# Reshaping a minibinder for a putative pre-16S rRNA nuclease

The target, a putative pre-16S rRNA nuclease from Bacillota: MRLMGIDFGDARVGIALSDPLGIMAQGYETLDNDGTDSLFYKIQSIIKEKEVTTIVIGLPKNMDNSEGFRADATKEFAQKLKSFTDAKIEFCDERLTTVSAHGMLSEMNVRGKKRKGAVDTLSAALILETYMRKNGF

The starting binder, 63 residues long: SKRLRRRIIRALIKFNLAYNIANAEISVLLSEAGDKEGQRELKKSYKDHRKLMSKLAIEAMKV

In silico complex, binder last:
């Protein structure tokens, strides 16, 4: 069984995958989000090729109203993704990542105008790692 | 033994997390430097790391 982590964004979507034993998370790919079904067909293709059984989507949260807007968009994404796969869809609170990994991700985001891919895939891997620690080794 | 297996797996998880963070940071720095060859080598390193981690996880499960 393999798990997928997703860091959903308006312009890009970060993808992470576990090993086949579901032990460790790795960044896999960044996908463009052009607002069409192309994104969903690409995710579907990865799910089929890698035999993904569980999808973990990061749910953004902060102390202001922006959580509601971004969380709503993430939930809409997840709802539409259900029509492209039978894989189980779970959410993970992004605030549950480790302090050192969270701090590092925040620092890279502040710097990162043009290095979106590496940050997106790391974020997806951290989301998946957090879920797997709660539910595994 | 199950106890030794668990200790090995935990060490691999720790190493993998550290590698993922470092790889992302180096990728950002190489992009800032405009070093495309370095970026290509880092991507290759990441692929090799994924293969190694999978192999070591399989071996750990034999313990």
């Amino acid at each position: 069984m393999r798990l997928m982590g997703i860091d959903f964004g308006d312009a890009r979507v970060g993808i992470a995958l576990s090993d086949p034993l579901g032990i460790m998370a790795q960044g896999y790919e960044t996908l463009d989000n052009d607002g069409t079904d192309s994104l969903f067909y690409k995710i579907q293709s990865i799910i089929k090729e890698k035999e993904v059984t569980t999808i973990v989507i990061g749910l953004p949260k902060n102390m202001d109203n922006s959580e509601g807007f971004r969380a709503d968009a993430t939930k809409e994404f997840a709802q539409k993704l259900k029509s492209f796969t039978d894989a189980k869809i779970e959410f993970c609170d992004e605030r549950l990542t480790t302090v050192s990994a969270h701090g590092m991700l925040s620092e890279m985001n502040v710097r990162g105008k043009k290095r979106k891919g590496a940050v997106d895939t790391l974020s997806a891997a951290l989301i998946l790692e957090t879920y797997m620690r709660k539910n595994g080794f | 033994s199950k106890r030794l297996r668990r200790r090995i797996i935990r060490a691999l998880i720790k190493f993998n997390l550290a590698y993922n963070i470092a790889n992302a940071e180096i990728s950002v720095l190489l992009s800032e430097a405009g070093d495309k060859e370095g970026q290509r080598e880092l991507k290759k390193s990441y692929k090799d790391h994924r293969k190694l981690m999978s192999k070591l996880a399989i071996e750990a499960m034999k313990v």

Two binder helices lie across a target strand running from Ala25 to Tyr28, whose backbone offers hydrogen bonds. Nearby, the target presents a greasy loop at Ile23 and Met24 and a helical patch including Met104, Met108 and Leu122. All structures and outcomes here are computed predictions, plausible but untested by experiment.

## 1. Positions 16 and 24

Given valine in place of Asn16 and isoleucine in place of Ala24, the binder is predicted to bind far less readily. On its first helix, Asn16 hydrogen-bonds to the target's Ala25 backbone and Gln26, while Ala24 rests against target Met108 and Leu122. Valine's side chain cannot hydrogen-bond and isoleucine needs more room; either could explain why no reliable pose emerges.

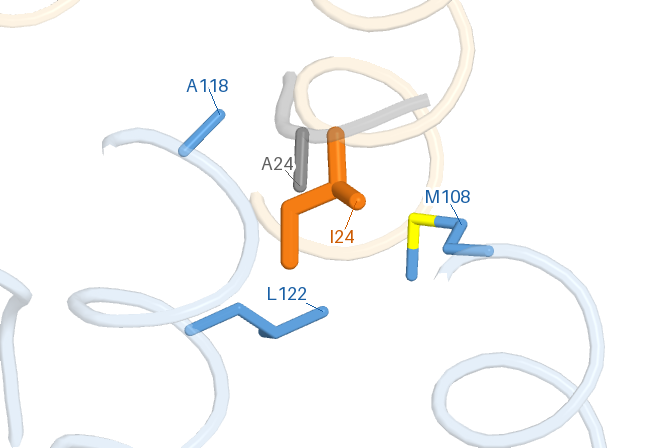
Isoleucine (orange) in place of Ala24 (gray), overlaid on the earlier pose beside target Met108, Ala118 and Leu122 (blue). Only one of the repeated predictions is pictured each time, with dashes for its possible hydrogen bonds; the discussion ignores those that don't recur across predictions.

## 2. Positions 50 and 53

With leucine in place of Arg50 and histidine in place of Met53, modelled binding is weaker than for the starting design. On the second helix, position 50 trades target Gln26 for Leu17 and Tyr28, while position 53 keeps target Met24 and adds Asp19. The binder shifts, and its Ile13 and Asn16 lose packing, which may outweigh the new contacts.

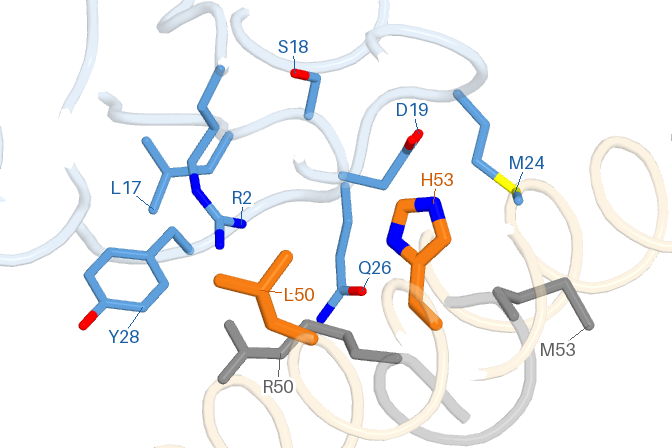
Leucine and histidine in place of Arg50 and Met53, near target Leu17, Asp19, Met24, Gln26 and Tyr28.

## 3. Positions 24 and 50

Next come glutamine in place of Ala24 and methionine in place of Arg50. The predicted verdict is a large loss, with no dependable pose. Glutamine brings a polar amide to the target's oily Met108 and Leu122, and methionine removes a charge beside target Gln26. Either could be responsible.

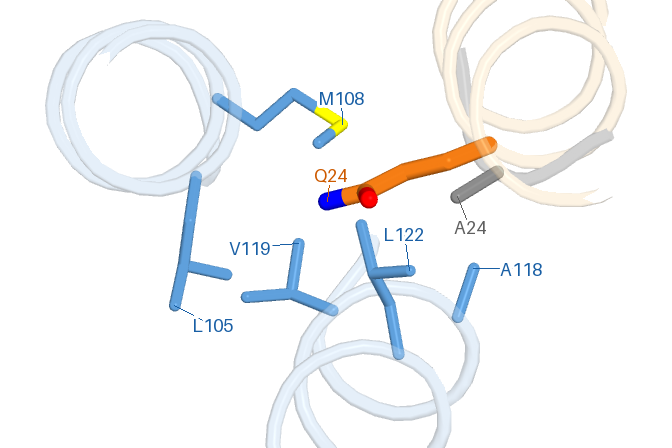
Glutamine in place of Ala24, overlaid on the earlier pose beside target Met108, Ala118 and Leu122.

## 4. Position 25

With phenylalanine in place of Glu25, predicted binding stays about level. The ring settles against target Met104 and Met108, which glutamate only grazes. The extra packing brings no clear benefit, and Glu25 stays.

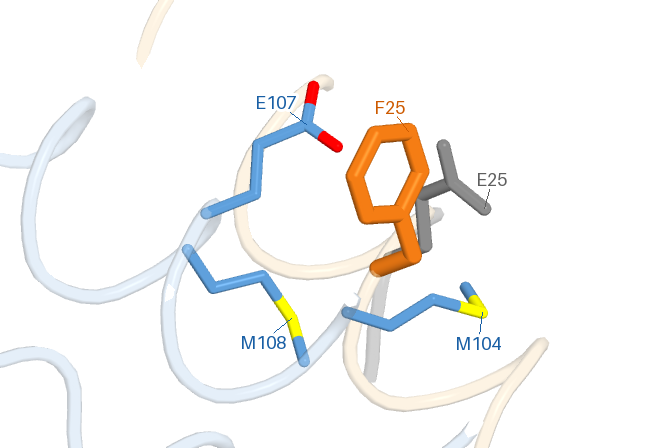
Phenylalanine in place of Glu25, beside target Met104, Glu107 and Met108.

## 5. Positions 12 and 16

Against the starting design, the variant with methionine in place of Leu12 and tryptophan in place of Asn16 loses heavily on predicted affinity. Its placement is uncertain. Leu12 only brushes target Met24, so trading Asn16's hydrogen bonds for a bulky ring seems the likelier cause, though neither substitution is tested alone.

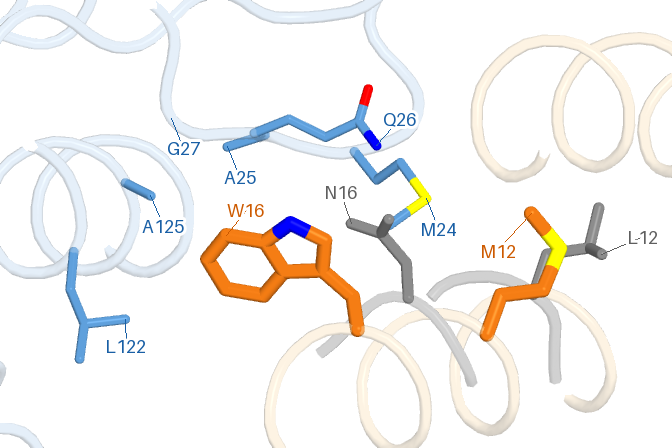
Tryptophan and methionine in place of Asn16 and Leu12, near target Met24, Ala25 and Gln26.

## 6. Position 24

Given only isoleucine in place of Ala24, the binder is expected to bind less readily. Isoleucine keeps target Met108 and Leu122 and reaches Ala118. Other contacts form too, but binder Asn20 loses its hydrogen bond to the target's Ala25 backbone, and binder Ile13 leaves target Ile23. The added bulk may nudge the helix out of position. Variant 1 fares worse still, suggesting that its Val16 does separate harm.

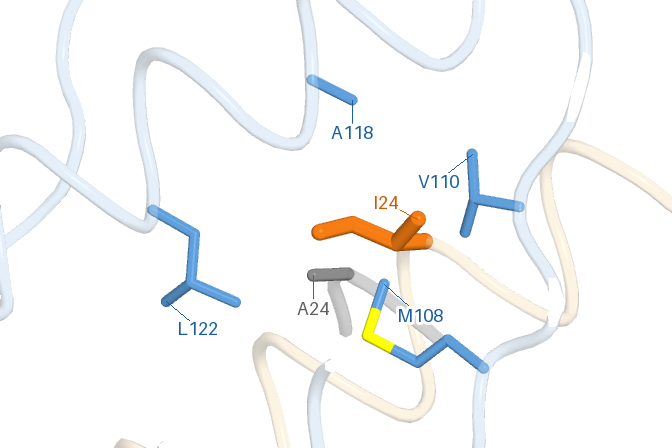
Isoleucine in place of Ala24, among target Met108, Val110, Ala118 and Leu122.

## 7. Position 28

With aspartate in place of Val28, computed binding is far weaker than for the starting design, and no convincing pose remains. Valine only skims target Val119, so lost packing explains little. A charge may be costly beside this nonpolar surface.

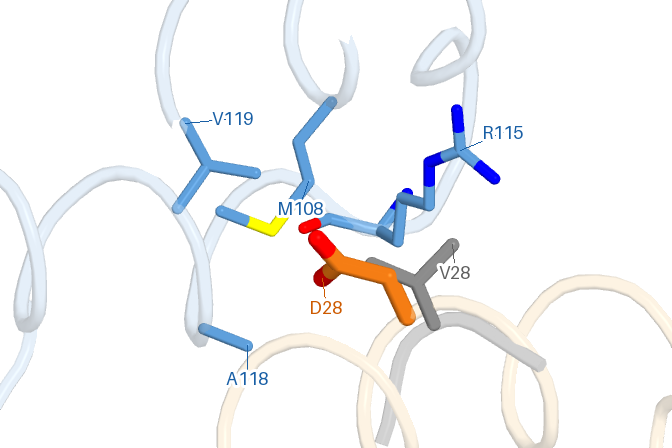
Aspartate in place of Val28, overlaid on the earlier pose near target Met108, Arg115 and Val119.

## 8. Positions 31 and 32

For valine in place of Ser31 and arginine in place of Glu32, the predicted verdict is a loss. Position 31, previously without a steady partner, meets target Lys116. Position 32 exchanges a glancing contact with target Arg111 for a hydrogen bond to the Met108 backbone. These contacts do not explain the decline.

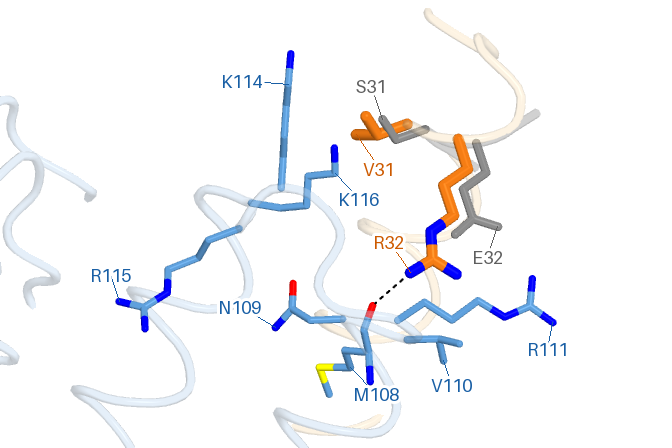
Arginine and valine in place of Glu32 and Ser31, near target Met108, Arg111 and Lys116.

## 9. Positions 21 and 28

With methionine in place of Ile21 and glutamine in place of Val28, modelled binding falls. Met21 keeps target Met104 and adds Ala101, but Gln28 makes only faint contacts around target Val119, and binder Ile13 loses target Arg133. Polarity at position 28 may again be unwelcome, though methionine could share the blame.

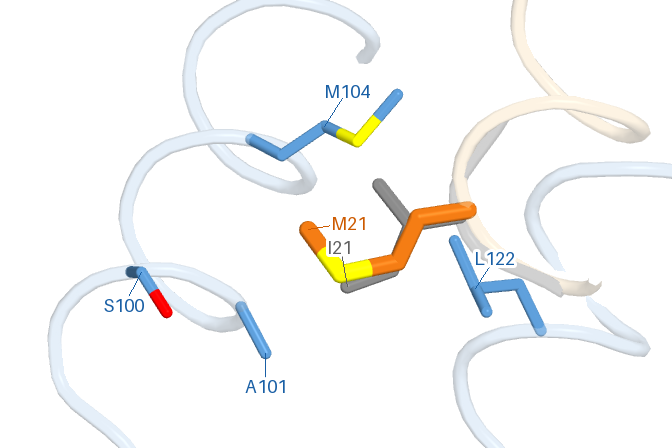
Methionine in place of Ile21, beside target Ala101, Met104 and Leu122.

## 10. Positions 28 and 46

The variant with glutamate in place of Val28 and histidine in place of Tyr46 loses badly on predicted affinity to the starting design. It finds no trustworthy pose. Tyr46 hydrogen-bonds to the target's Gln26 and Gly27 backbone, which the shorter histidine may not reach, but another acid at position 28 could be damaging by itself.

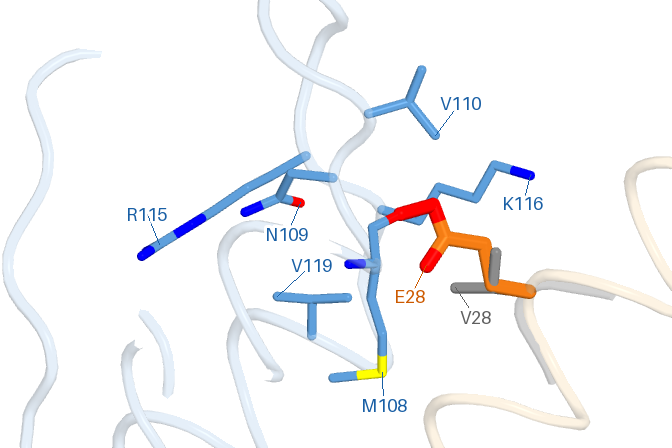
Glutamate in place of Val28, near target Met108, Arg115, Lys116 and Val119.

## 11. Position 54

Given aspartate in place of Ser54, the binder is predicted to bind more readily. Serine hardly reaches target Asp19, whereas aspartate lies against Asp19 and Pro20 and forms a salt bridge with target Arg2. That charge pair probably steadies the second helix, where Ala57 and Met61 also gain contacts. This becomes the best design so far.

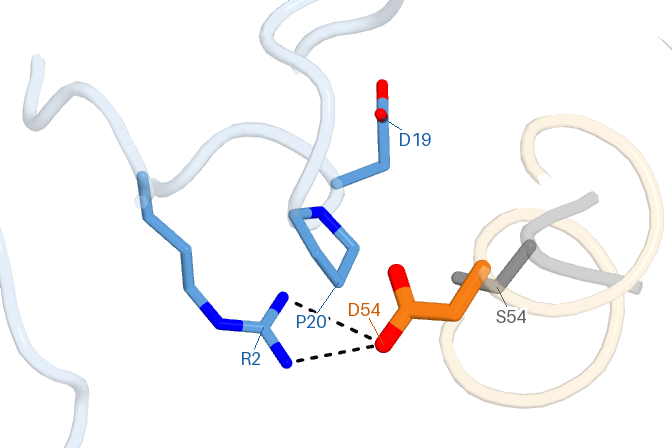
Aspartate in place of Ser54, beside target Arg2, Asp19 and Pro20.

## 12. Positions 9 and 12

With alanine in place of Ile9 and glutamine in place of Leu12, computed binding is weaker than for the best design so far. Alanine gives up most of isoleucine's contact with target Ile23 and Phe137. Glutamine still meets target Met24, but is a more polar partner than leucine. Both changes plausibly erode hydrophobic packing.

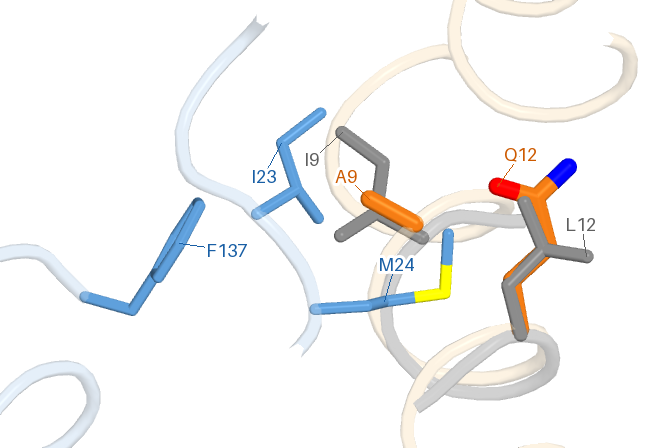
Alanine and glutamine in place of Ile9 and Leu12, near target Ile23, Met24 and Phe137.

## 13. Positions 21 and 49

Next comes phenylalanine in place of both Ile21 and His49. The predicted verdict is a gain. Where isoleucine meets target Met104, Phe21 also reaches Ala101, Leu122 and Leu126, apparently filling the hydrophobic patch better. Phe49 leans on target Gln26, which histidine only brushes. Either may drive the gain, and both carry forward with Asp54.

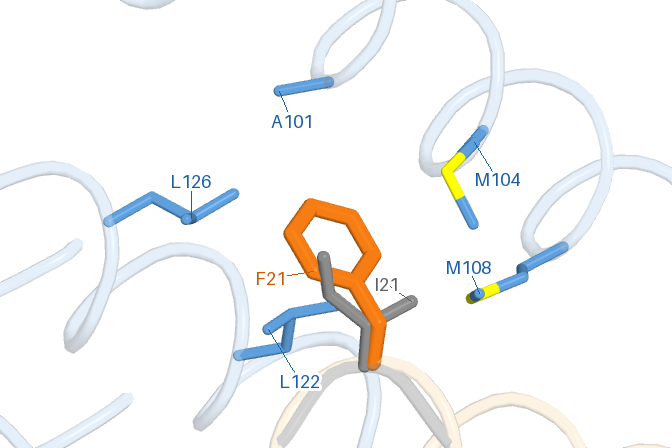
Phenylalanine in place of Ile21, among target Ala101, Met104, Leu122 and Leu126.

## 14. Position 13

With arginine in place of Ile13, expected binding stays roughly level. Arginine keeps target Ile23, loses Arg133 and hydrogen-bonds to the backbone of target Ile23 and Phe137. The new bonds may simply offset the lost packing, and Ile13 stays.

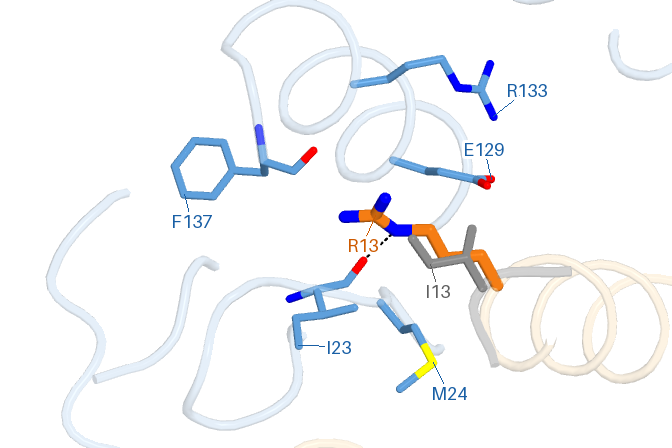
Arginine in place of Ile13, near target Ile23, Arg133 and Phe137.

## 15. Positions 27 and 53

Against the best design so far, the variant with glutamate in place of Ser27 and serine in place of Met53 wins on predicted affinity. Glu27 firms up a marginal contact with target Ala118. Ser53 keeps target Met24 and hydrogen-bonds to Gln26, where methionine only packs. Its small size may let the helix settle, since binder Arg50 now bonds to the target's Gly27 backbone. The credit cannot be divided, and both substitutions are kept.

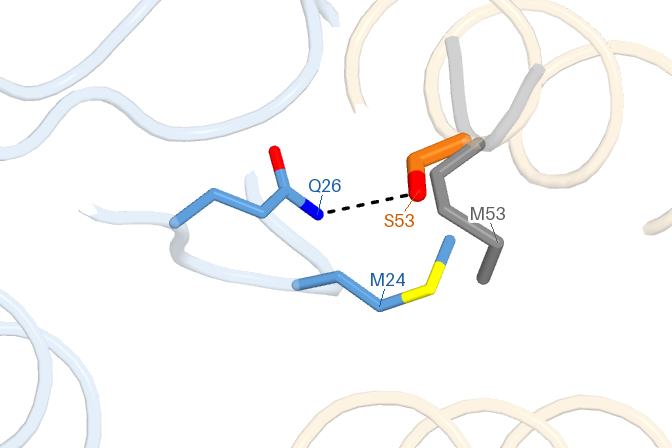
Serine in place of Met53, beside target Met24 and Gln26.

## 16. Position 50

Given phenylalanine in place of Arg50, the binder is expected to bind less readily. The ring keeps target Gln26 and Tyr28 and adds Leu17, but cannot supply arginine's hydrogen bond to Gly27. Binder Leu12, Tyr46 and Asp54 also lose packing. As in variant 2, a hydrophobic residue here may draw the binder out of alignment.

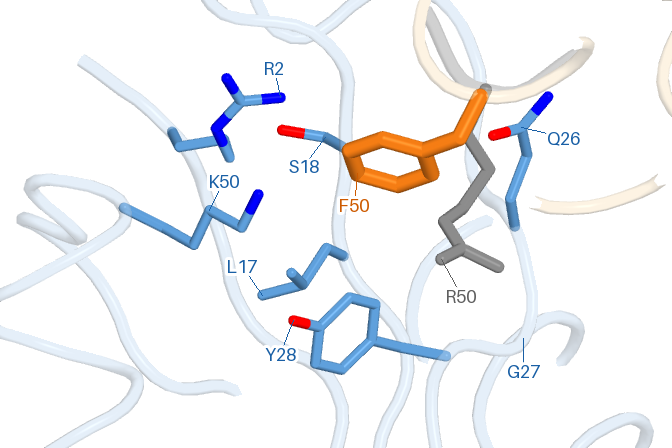
Phenylalanine in place of Arg50, near target Leu17, Gln26, Gly27 and Tyr28.

## 17. Positions 27 and 56

With arginine in place of Glu27 and methionine in place of Leu56, modelled binding is weaker than for the best design so far. Position 27 still meets target Ala118 and position 56 still skims target Met24, though binder Ser53 loses its contact there. Repulsion between Arg27 and target Lys116 is possible, but the contacts leave the cause open.

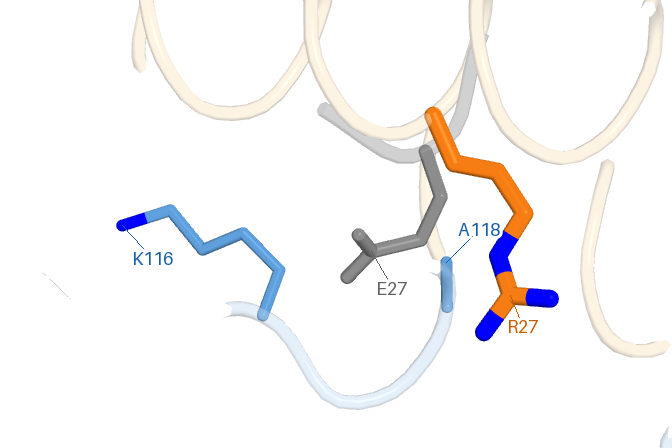
Arginine in place of Glu27, beside target Lys116 and Ala118.

## What this target wants

The best design overall is variant 15: SKRLRRRIIRALIKFNLAYNFANAEIEVLLSEAGDKEGQRELKKSYKDFRKLSDKLAIEAMKV

It carries Phe21, Glu27, Phe49, Ser53 and Asp54, and is predicted to bind far better than the starting design, with a confidently modelled interface.

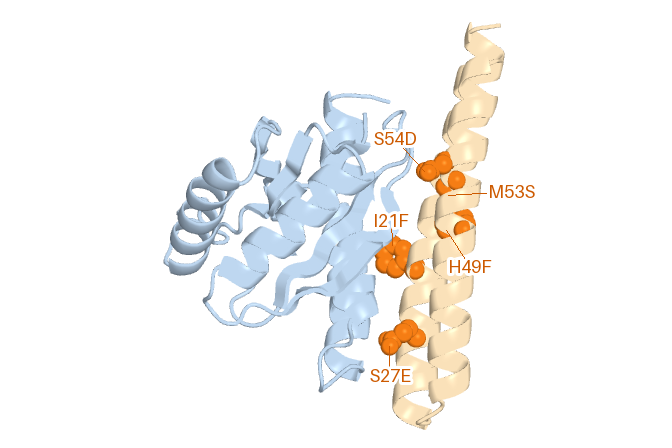
The final complex, with the target pale blue, the binder pale orange and side chains that differ from the start as orange spheres.

Along the target's Ala25 to Gly27, the predictions favor hydrogen-bonding partners: binder Asn16, Asn20, Tyr46, Arg50 and Ser53. They also favor an acid at binder position 54, facing target Arg2.

Around this polar centre, they favor hydrophobic side chains of suitable size. Binder Ile9, Leu12, Ile13 and Met61 cover the target's loop around Ile23 and Met24, while a large Phe21 and a small Ala24 fit its helical patch. Binder Phe49 and Glu27 add packing, though like Phe21 and Ser53 they are introduced only in pairs.

The predictions argue against replacing binder Asn16, enlarging Ala24, putting an acid or perhaps any polar residue at position 28, or making position 50 hydrophobic. Extra contacts alone do not ensure better predicted binding, especially when they cost a hydrogen bond to the target's strand.